Client: Which surface of the target, human ENPP4, does this nanobody cover?

The target sequence is: LPPKLLLVSFDGFRADYLKNYEFPHLQNFIKEGVLVEHVKNVFITKTFPNHYSIVTGLYEESHGIVANSMYDAVTKKHFSDSNDKDPFWWNEAVPIWVTNQLQENRSSAAAMWPGTDVPIHDTISSYFMNYNSSVSFEERLNNITMWLNNSNPPVTFATLYWEEPDASGHKYGPEDKENMSRVLKKIDDLIGDLVQRLKMLGLWENLNVIITSDHGMTQCSQDRLINLDSCIDHSYYTLIDLSPVAAILPKINRTEVYNKLKNCSPHMNVYLKEDIPNRFYYQHNDRIQPIILVADEGWTIVLNESSQKLGDHGYDNSLPSMHPFLAAHGPAFHKGYKHSTINIVDIYPMMCHILGLKPHPNNGTFGHTKCLLVDQWCI

The starting nanobody is: EVQLVESGGGVVQPGRSLRLSCAASGFTFDDYAMHWVRQAPGKGLEWIGNIYESGDKFYNPSLKSLVTISRDDSTNTLYLQMNSLRAEDTAIYYCARGETVWLRSGEYQTKFDYWGKGTLVTVSS

Structure prediction before any mutation:
Amino acid sequence: LPPKLLLVSFDGFRADYLKNYEFPHLQNFIKEGVLVEHVKNVFITKTFPNHYSIVTGLYEESHGIVANSMYDAVTKKHFSDSNDKDPFWWNEAVPIWVTNQLQENRSSAAAMWPGTDVPIHDTISSYFMNYNSSVSFEERLNNITMWLNNSNPPVTFATLYWEEPDASGHKYGPEDKENMSRVLKKIDDLIGDLVQRLKMLGLWENLNVIITSDHGMTQCSQDRLINLDSCIDHSYYTLIDLSPVAAILPKINRTEVYNKLKNCSPHMNVYLKEDIPNRFYYQHNDRIQPIILVADEGWTIVLNESSQKLGDHGYDNSLPSMHPFLAAHGPAFHKGYKHSTINIVDIYPMMCHILGLKPHPNNGTFGHTKCLLVDQWCI
Amino acid sequence: EVQLVESGGGVVQPGRSLRLSCAASGFTFDDYAMHWVRQAPGKGLEWIGNIYESGDKFYNPSLKSLVTISRDDSTNTLYLQMNSLRAEDTAIYYCARGETVWLRSGEYQTKFDYWGKGTLVTVSS
């Protein structure tokens, strides 16, 4: 029988939530599987880029989804949450569900993972859901389990995406213990439902399951705003993305725009594209704009308007608050093993190994994850 | 049936203060964010601010120094305190119940699913 893998993301699940809140169901999952306590994600630490990095093993500059909002000056195309379906944006890489589906006698299924409702290299999962945030976790789970159990050719790779705790993290902030405790308990109940359903359908013993996330969350405040309108006239630039990493397309001389911005706030770094720190691996793509602004943790870049976000992400990927976790269970994984840190790009070559797929060129290192796997010698 | 009924409008002199009320019924008031929106004669809708069920408040920056929003969950009542009123504050003031939808992008959109009929405030000497 071909190996099967379910990849689950709970958006915005900060790694230290595991230590600071109660997760009886997730802790049982971990106890019988593996935990990676910190996953170092890619810069910028945003949803679309990091979900694509998981499934391609590539830095954002290499896979082309460089932010949640993008502009391509040559084609005049815009990318946003409501305008994400043009394959143009996604075709700079090959995600694992495409590679999997092109194998003989295999198919892929998807419930809401970013990009899975787009034909990429003229290939879309045989079973997928068009994105709709109103669809319940139960319905997403029903579809995924139905496809895993009843498809021909068999579904060997499936993805499942859920919007929490990201949405609540934005609304309340990660420091709101009362509200975040309630939200995280609901998520733990969903994990319990997931495991129960897989057991009841006879899938649990032979299915590999990864539960992970794209990024964490940090506390924001109305007292920590950077107002761009106080520093520079709108007429001098086109704003492609705002906070916490602003993407600035100059309408006048780039150096003049840079000079107006560089002293705007002590809580914001201003980079010419060629000066972006090499450790970000965030320079070599035309979709990265000529000037970016990177706010300090917990600071919000605004125009002359309020921000209702009490939590945010997108900051420097060295910040522990930006890091998610990874837990996994199944026949490929050890039981009761805990690992401290991997890079988010390392998940892709590990998944390819589990599925018996040849990985495309990528930035992941298989050796970083081999100690999680039973078929690998870990010294 | 969800109902939102504004009161407290009327004619007021410039420089004075006015407090508007919004009585809510037909839903669990404590579970919802509540908003004030106004419409000046011949103008579009202008969002004034909101107060979440948590008590967190957010204001239109252009109005922040002039207004205070509060709520009393025991009486299911939303309030708007307006100070130092000016002629340009003449408008119909609406109470609205809003649902904030948080997007994958981290952006948010507010949908106002129920509105009051509004109360007219006229600021004139």
């Amino acid at each position: 029988l071909p190996p099967k893998l379910l990849l689950v993301s709970f958006d915005g699940f900060r790694a230290d939530y595991l230590k600071n809140y109660e997760f009886p169901h997730l802790q049982n999952f971990i106890k019988e599987g593996v935990l990676v306590e910190h996953v170092k994600n890619v810069f910028i630490t945003k949803t679309f880029p990091n979900h694509y990095s998981i499934v391609t093993g590539l830095y954002e500059e290499s896979h082309g989804i460089v932010a949640n909002s993008m502009y391509d000056a040559v084609t005049k195309k815009h990318f946003s949450d409501s305008n994400d379906k043009d394959p143009f944006w996604w075709n700079e890489a090959v995600p694992i569900w495409v590679t999997n589906q092109l194998q003989e006698n295999r198919s892929s299924a998807a419930a809401m993972w970013p990009g899975t409702d787009v034909p990429i290299h003229d290939t879309i999962s045989s079973y997928f859901m068009n994105y709709n945030s109103s669809v319940s976790f139960e319905e997403r789970l029903n579809n995924i389990t139905m496809w895993l159990n009843n498809s021909n050719p068999p579904v060997t790779f499936a993805t499942l995406y859920w919007e929490e705790p990201d949405a609540s993290g934005h609304k309340y902030g990660p420091e709101d213990k009362e509200n975040m405790s309630r939200v995280l308990k609901k998520i733990d109940d969903l994990i319990g439902d997931l495991v129960q359903r897989l057991k009841m359908l006879g899938l649990w013993e032979n299915l590999n399951v990864i539960i992970t996330s794209d990024h964490g969350m940090t506390q924001c405040s109305q007292d920590r705003l950077i107002n761009l309108d106080s520093c520079i006239d709108h007429s001098y630039y086109t704003l492609i993305d705002l906070s916490p990493v602003a993407a600035i397309l100059p309408k006048i001389n780039r150096t003049e725009v840079y000079n107006k911005l560089k002293n705007c706030s002590p809580h914001m770094n201003v980079y010419l594209k060629e000066d972006i720190p090499n450790r970000f691996y965030y320079q070599h793509n035309d979709r990265i704009q000529p000037i970016i602004l990177v706010a300090d943790e917990g600071w919000t870049i605004v125009l002359n308007e309020s921000s209702q976000k009490l939590g945010d992400h997108g900051y420097d990927n060295s910040l522990p608050s930006m890091h998610p976790f990874l837990a996994a269970h199944g026949p490929a994984f050890h039981k009761g093993y805990k690992h401290s840190t991997i890079n988010i790009v390392d998940i892709y070559p590990m998944m390819c190994h589990i599925l018996g797929l040849k990985p495309h060129p990528n930035n992941g290192t298989f050796g970083h994850t081999k100690c999680l796997l039973v078929d690998q010698w870990c010294i | 049936e969800v109902q939102l009924v504004e009161s407290g409008g009327g004619v007021v002199q410039p420089g004075r203060s006015l407090r508007l009320s919004c009585a809510a019924s037909g839903f669990t008031f404590d579970d919802y964010a509540m908003h004030w929106v106004r419409q000046a004669p011949g103008k579009g809708l202008e969002w004034i601010g909101n107060i979440y069920e948590s008590g967190d408040k957010f204001y239109n920056p252009s109005l922040k120094s002039l207004v205070t929003i509060s709520r009393d969950d025991s009486t299911n009542t939303l309030y708007l305190q307006m100070n130092s009123l000016r002629a340009e504050d003449t408008a119909i003031y609406y109470c609205a119940r809003g649902e904030t939808v948080w997007l994958r992008s981290g952006e948010y959109q507010t949908k106002f699913d129920y509105w009051g009929k509004g109360t007219l405030v006229t600021v004139s000497s």

Consultant: It covers a pocket around target Thr47, Asn68 and Asp81, a helix bearing Lys171, and the loop from Glu305 to Leu310. CDR3 reaches the pocket and shares the helix and loop with CDR2. Numbering is sequential along each chain, without an antibody scheme. All structures and binding changes here are computed, and none is confirmed by measurement.

Client: In the first trial, is binding impaired by F58N, S105N and Y108E?

Consultant: Yes, it's predicted to be severely impaired. In the starting baseline, binder Phe58 and Tyr108 rest against the target's Gln308 loop, while Ser105 sits against target Asn68 and Asp81. The mutant has no reliable pose. Losing both rings may matter, but the mutations can't be judged separately.

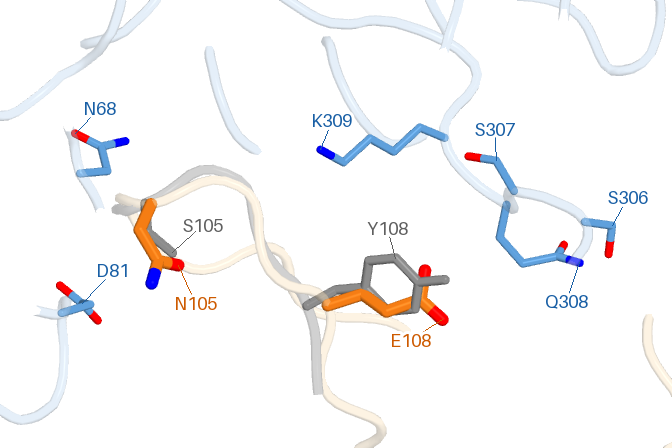
S105N and Y108E near target Asn68, Asp81 and Gln308, with old side chains gray, new ones orange and target residues blue. Dashes in these pictures mark polar contacts in a single prediction; the text goes by what most predictions agree on, which may be fewer bonds.

Client: Do D56S and K111G disrupt association with the target?

Consultant: Yes, predicted association is badly disrupted. Binder Asp56 leans on target Leu310, which serine only grazes, and binder Tyr52 loses its packing against target Lys171. Position 111 has no steady contact either way, though glycine might loosen CDR3.

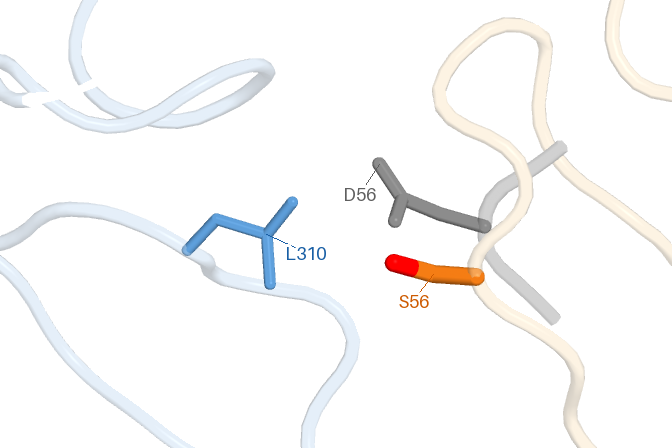
D56S beside target Leu310.

Client: Should I expect D56S with T100H to boost binding?

Consultant: No, expect a decline. Contact with target Leu310 thins again, and the new histidine only brushes target Gln308. Binder Trp47 gains packing on that glutamine, but binder Tyr108 loses its hydrogen bond to the backbone there.

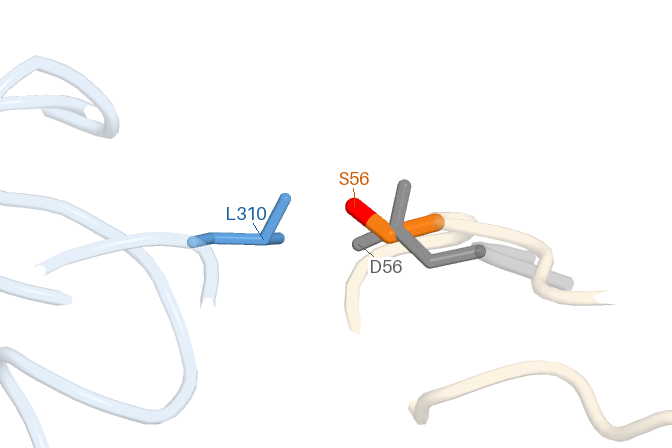
D56S next to target Leu310.

Client: Are A33T, D56S, T110I and K111E together expected to enhance or reduce affinity?

Consultant: They're expected to enhance it, and this becomes the baseline. Binder Thr33 and Ile110 make new, light contacts with target Lys171 and Gln308, respectively. Binder Trp47 also meets Gln308, and Tyr52 shifts its hydrogen bond to that residue's backbone. No single mutation earns the credit, but Ser56 is evidently tolerable in this company.

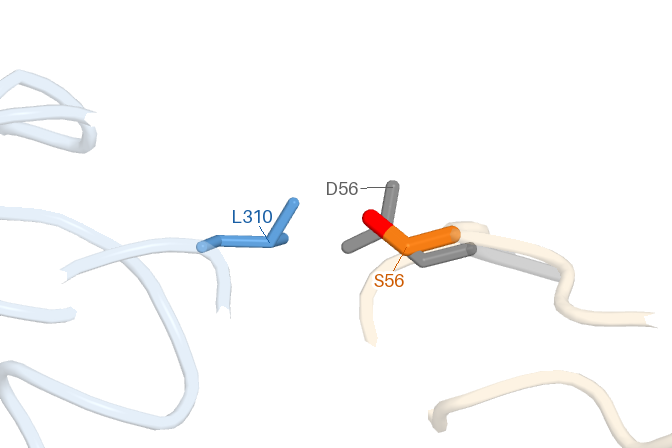
D56S with target Leu310.

Client: Is binding impaired by E53W, F58T, W102N and R104A?

Consultant: Yes, modelled binding is impaired. The baseline has salt bridges from binder Glu53 to target Lys171 and from binder Arg104 to target Asp81 and Asp84, plus broad packing by its Phe58 and Trp102. With all those side chains replaced, the nanobody moves to another surface, including target Tyr127 and Phe128.

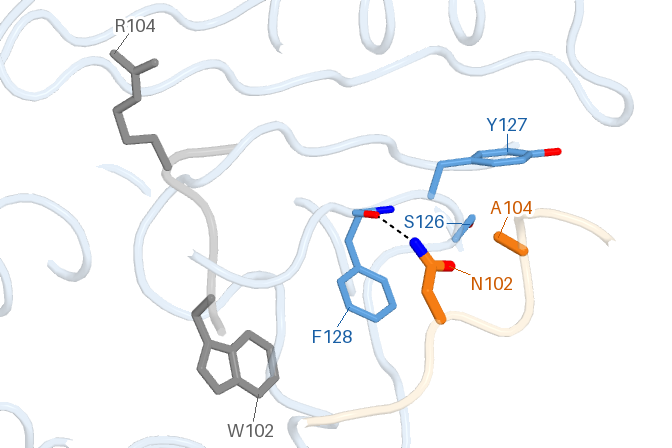
R104A and W102N near target Tyr127 and Phe128, with the baseline superimposed.

Client: Do R104Y, S105Y and I110Q disrupt association?

Consultant: Yes, the predicted disruption is large. No dependable pose emerges, so I can only infer why. Tyrosine can't reproduce the salt bridges of binder Arg104, and a ring replacing Ser105 may crowd the pocket.

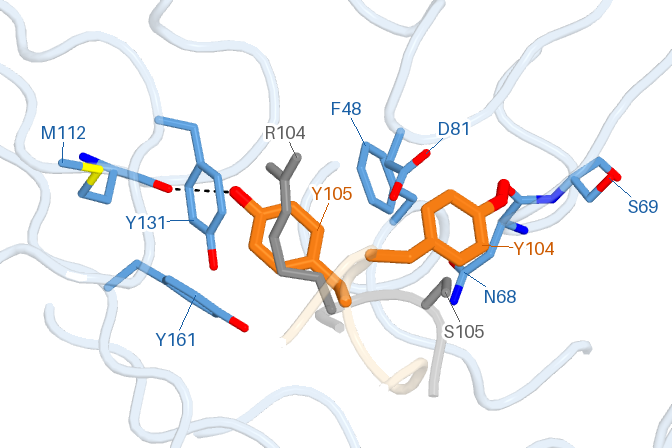
R104Y and S105Y near target Phe48, Asn68, Asp81 and Tyr131.

Client: Should I expect a boost from D30E, T33A, K64R and R97K?

Consultant: Yes, a slight boost is predicted, and the baseline takes all four. Binder Ser105 gains a hydrogen bond to target Asp81, and binder Trp102 reaches target Gln308, although some other contacts go. Among the mutated residues, only framework Arg64 touches the target, lightly at Gln222, so the cause is unclear.

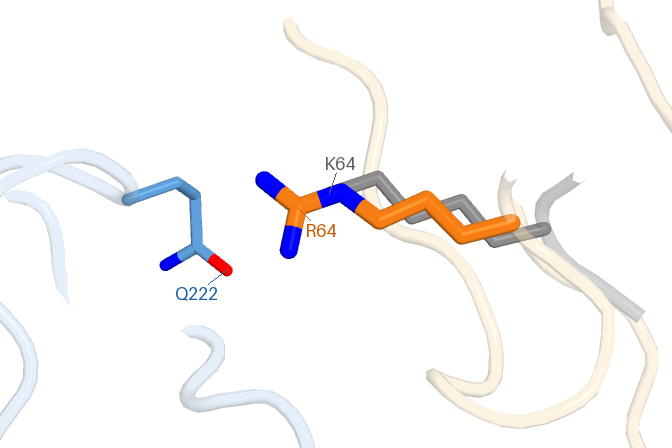
K64R beside target Gln222.

Client: Is E107R expected to be affinity-enhancing or affinity-reducing?

Consultant: Probably reducing, by the prediction, so binder Glu107 stays. It pairs with target Lys309, whereas arginine pairs with target Asp81. Binder Arg104 then loses its hydrogen bonds and packing with that aspartate, suggesting that the arginines compete.

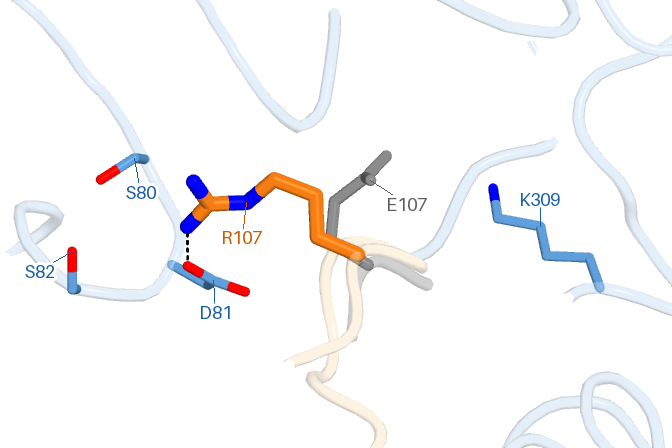
E107R with target Asp81 and Lys309.

Client: Is binding impaired by A33T with S54T?

Consultant: No, it's predicted to be preserved, and the baseline stands. Binder Thr54 lies against target Tyr172 as serine does, while binder Thr33 adds only a glancing contact with target Lys171.

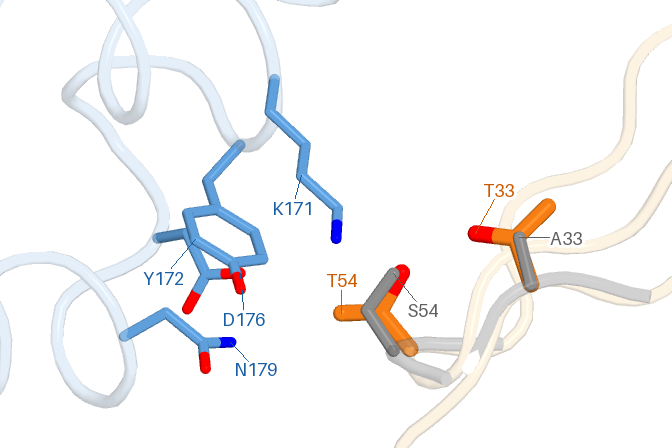
S54T and A33T near target Lys171 and Tyr172.

Client: Do S105D and E107Y disrupt association?

Consultant: Yes, computed association is strongly disrupted. Binder Asp105 finds new hydrogen bonds but lies close to target Asp11 and Asp166, which plausibly repel it. Tyrosine at binder position 107 also gives up the salt bridge to target Lys309, so either mutation could be responsible.

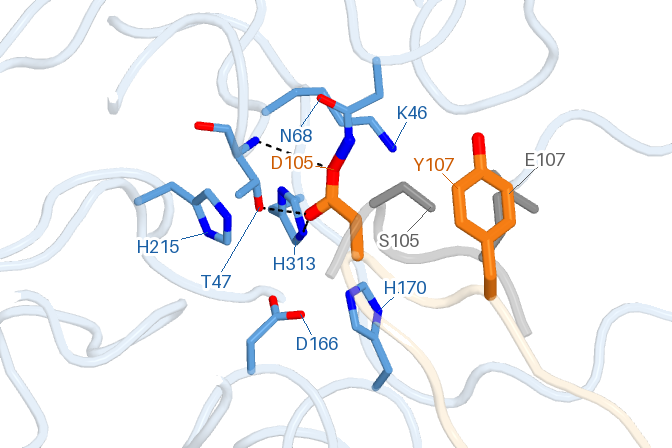
S105D and E107Y with target Thr47, Asn68, Asp166 and His313.

Client: Should I expect A33T with R64K to boost binding?

Consultant: No, expect essentially no change, and neither is kept. The binder gains a faint contact with target Lys171 and loses one with Gln222. Its Ser105 also loses the added hydrogen bond to target Asp81, so that bond seems not to be decisive.

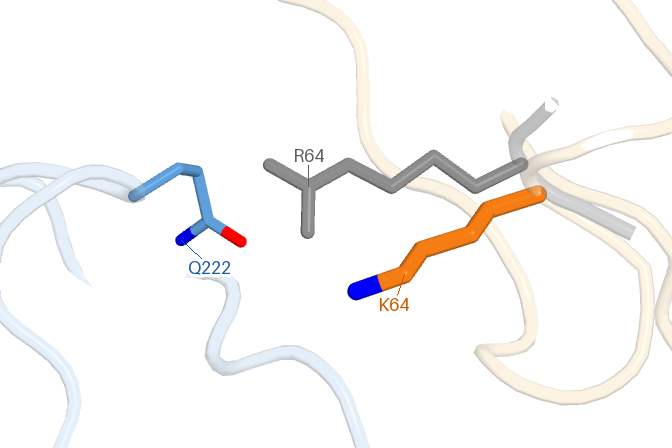
R64K near target Gln222.

Client: Is S54T alone expected to enhance or reduce affinity?

Consultant: It's expected to enhance it slightly, and it joins the baseline. The extra methyl may fit target Tyr172 more snugly, but the contacts show no change, and the trial pairing it with A33T shows no gain.

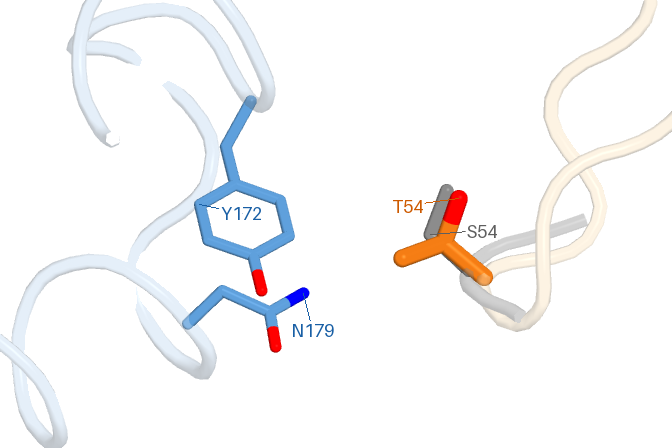
S54T with target Tyr172 and Asn179.

Client: Is binding impaired by L103Y, R104E and G106E?

Consultant: Yes, a severe loss is predicted, with no trustworthy pose. In the baseline arrangement, binder Glu104 would face target Asp81 and Asp84, presumably turning attraction into repulsion. Binder Gly106, whose backbone bonds to target Lys309, may also lack room for a side chain.

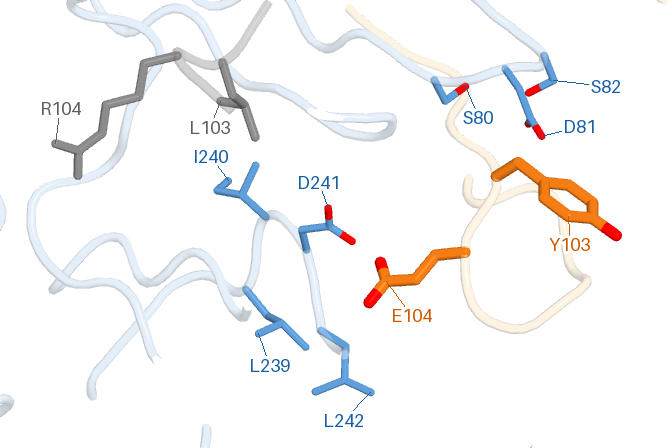
R104E and L103Y near target Asp81 and Asp241, with the baseline superimposed.

Client: Does S105Y alone disrupt association?

Consultant: Yes, it's predicted to disrupt it greatly. The ring reaches target Phe48, but binder positions 104 and 105 both lose their hydrogen bonds to target Asp81. This trial isolates the mutation and suggests that bulk here disturbs the loop's fit.

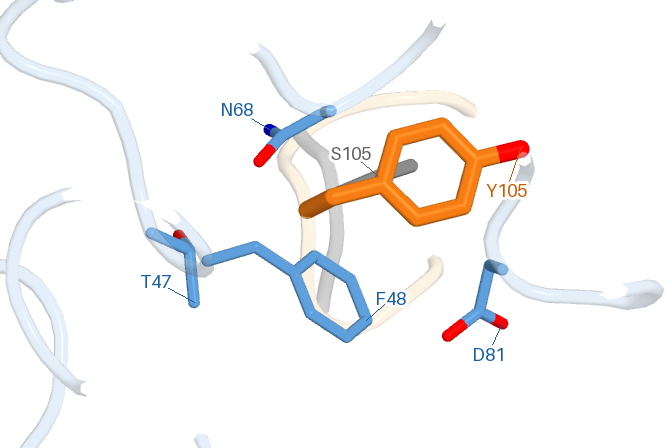
S105Y among target Thr47, Phe48, Asn68 and Asp81.

Client: Which design comes out best overall?

Consultant: The one carrying D30E, S54T, D56S, K64R, R97K, T110I and K111E, which is predicted to bind far better than the start.

Its sequence is: EVQLVESGGGVVQPGRSLRLSCAASGFTFEDYAMHWVRQAPGKGLEWIGNIYETGSKFYNPSLRSLVTISRDDSTNTLYLQMNSLRAEDTAIYYCAKGETVWLRSGEYQIEFDYWGKGTLVTVSS

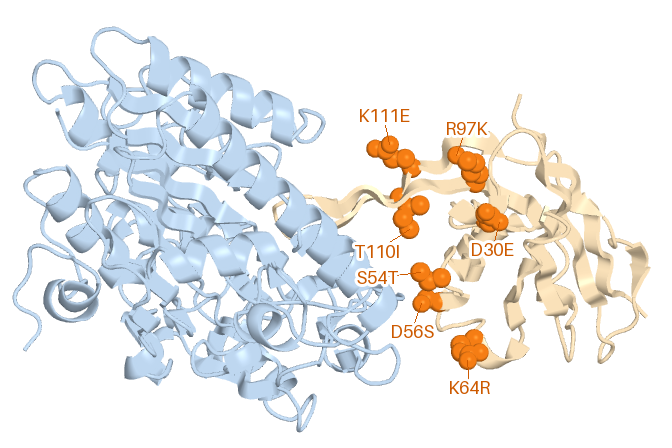
The final complex, with the target pale blue, the binder pale orange and side chains that differ from the start as orange spheres.

Client: What does this target want from a binder?

Consultant: In the pocket, the predictions favor a positive Arg104 facing target Asp81 and Asp84, followed by a small, neutral Ser105 and Gly106. They favor binder Glu53 and Glu107 opposite target Lys171 and Lys309, and the binder's aromatic Tyr52, Phe58, Trp102 and Tyr108 across the helix and the Gln308 loop. Of these positions, only 105 and 107 are changed alone, so the rest is inferred from contacts and combined mutations.

The predicted gains come with changes outside that core, including binder Thr54 against target Tyr172 and, as part of a group, binder Ile110 against target Gln308. The predictions argue against bulk or negative charge at 105, replacing Arg104, stripping the aromatic contacts and, probably, positive charge at 107.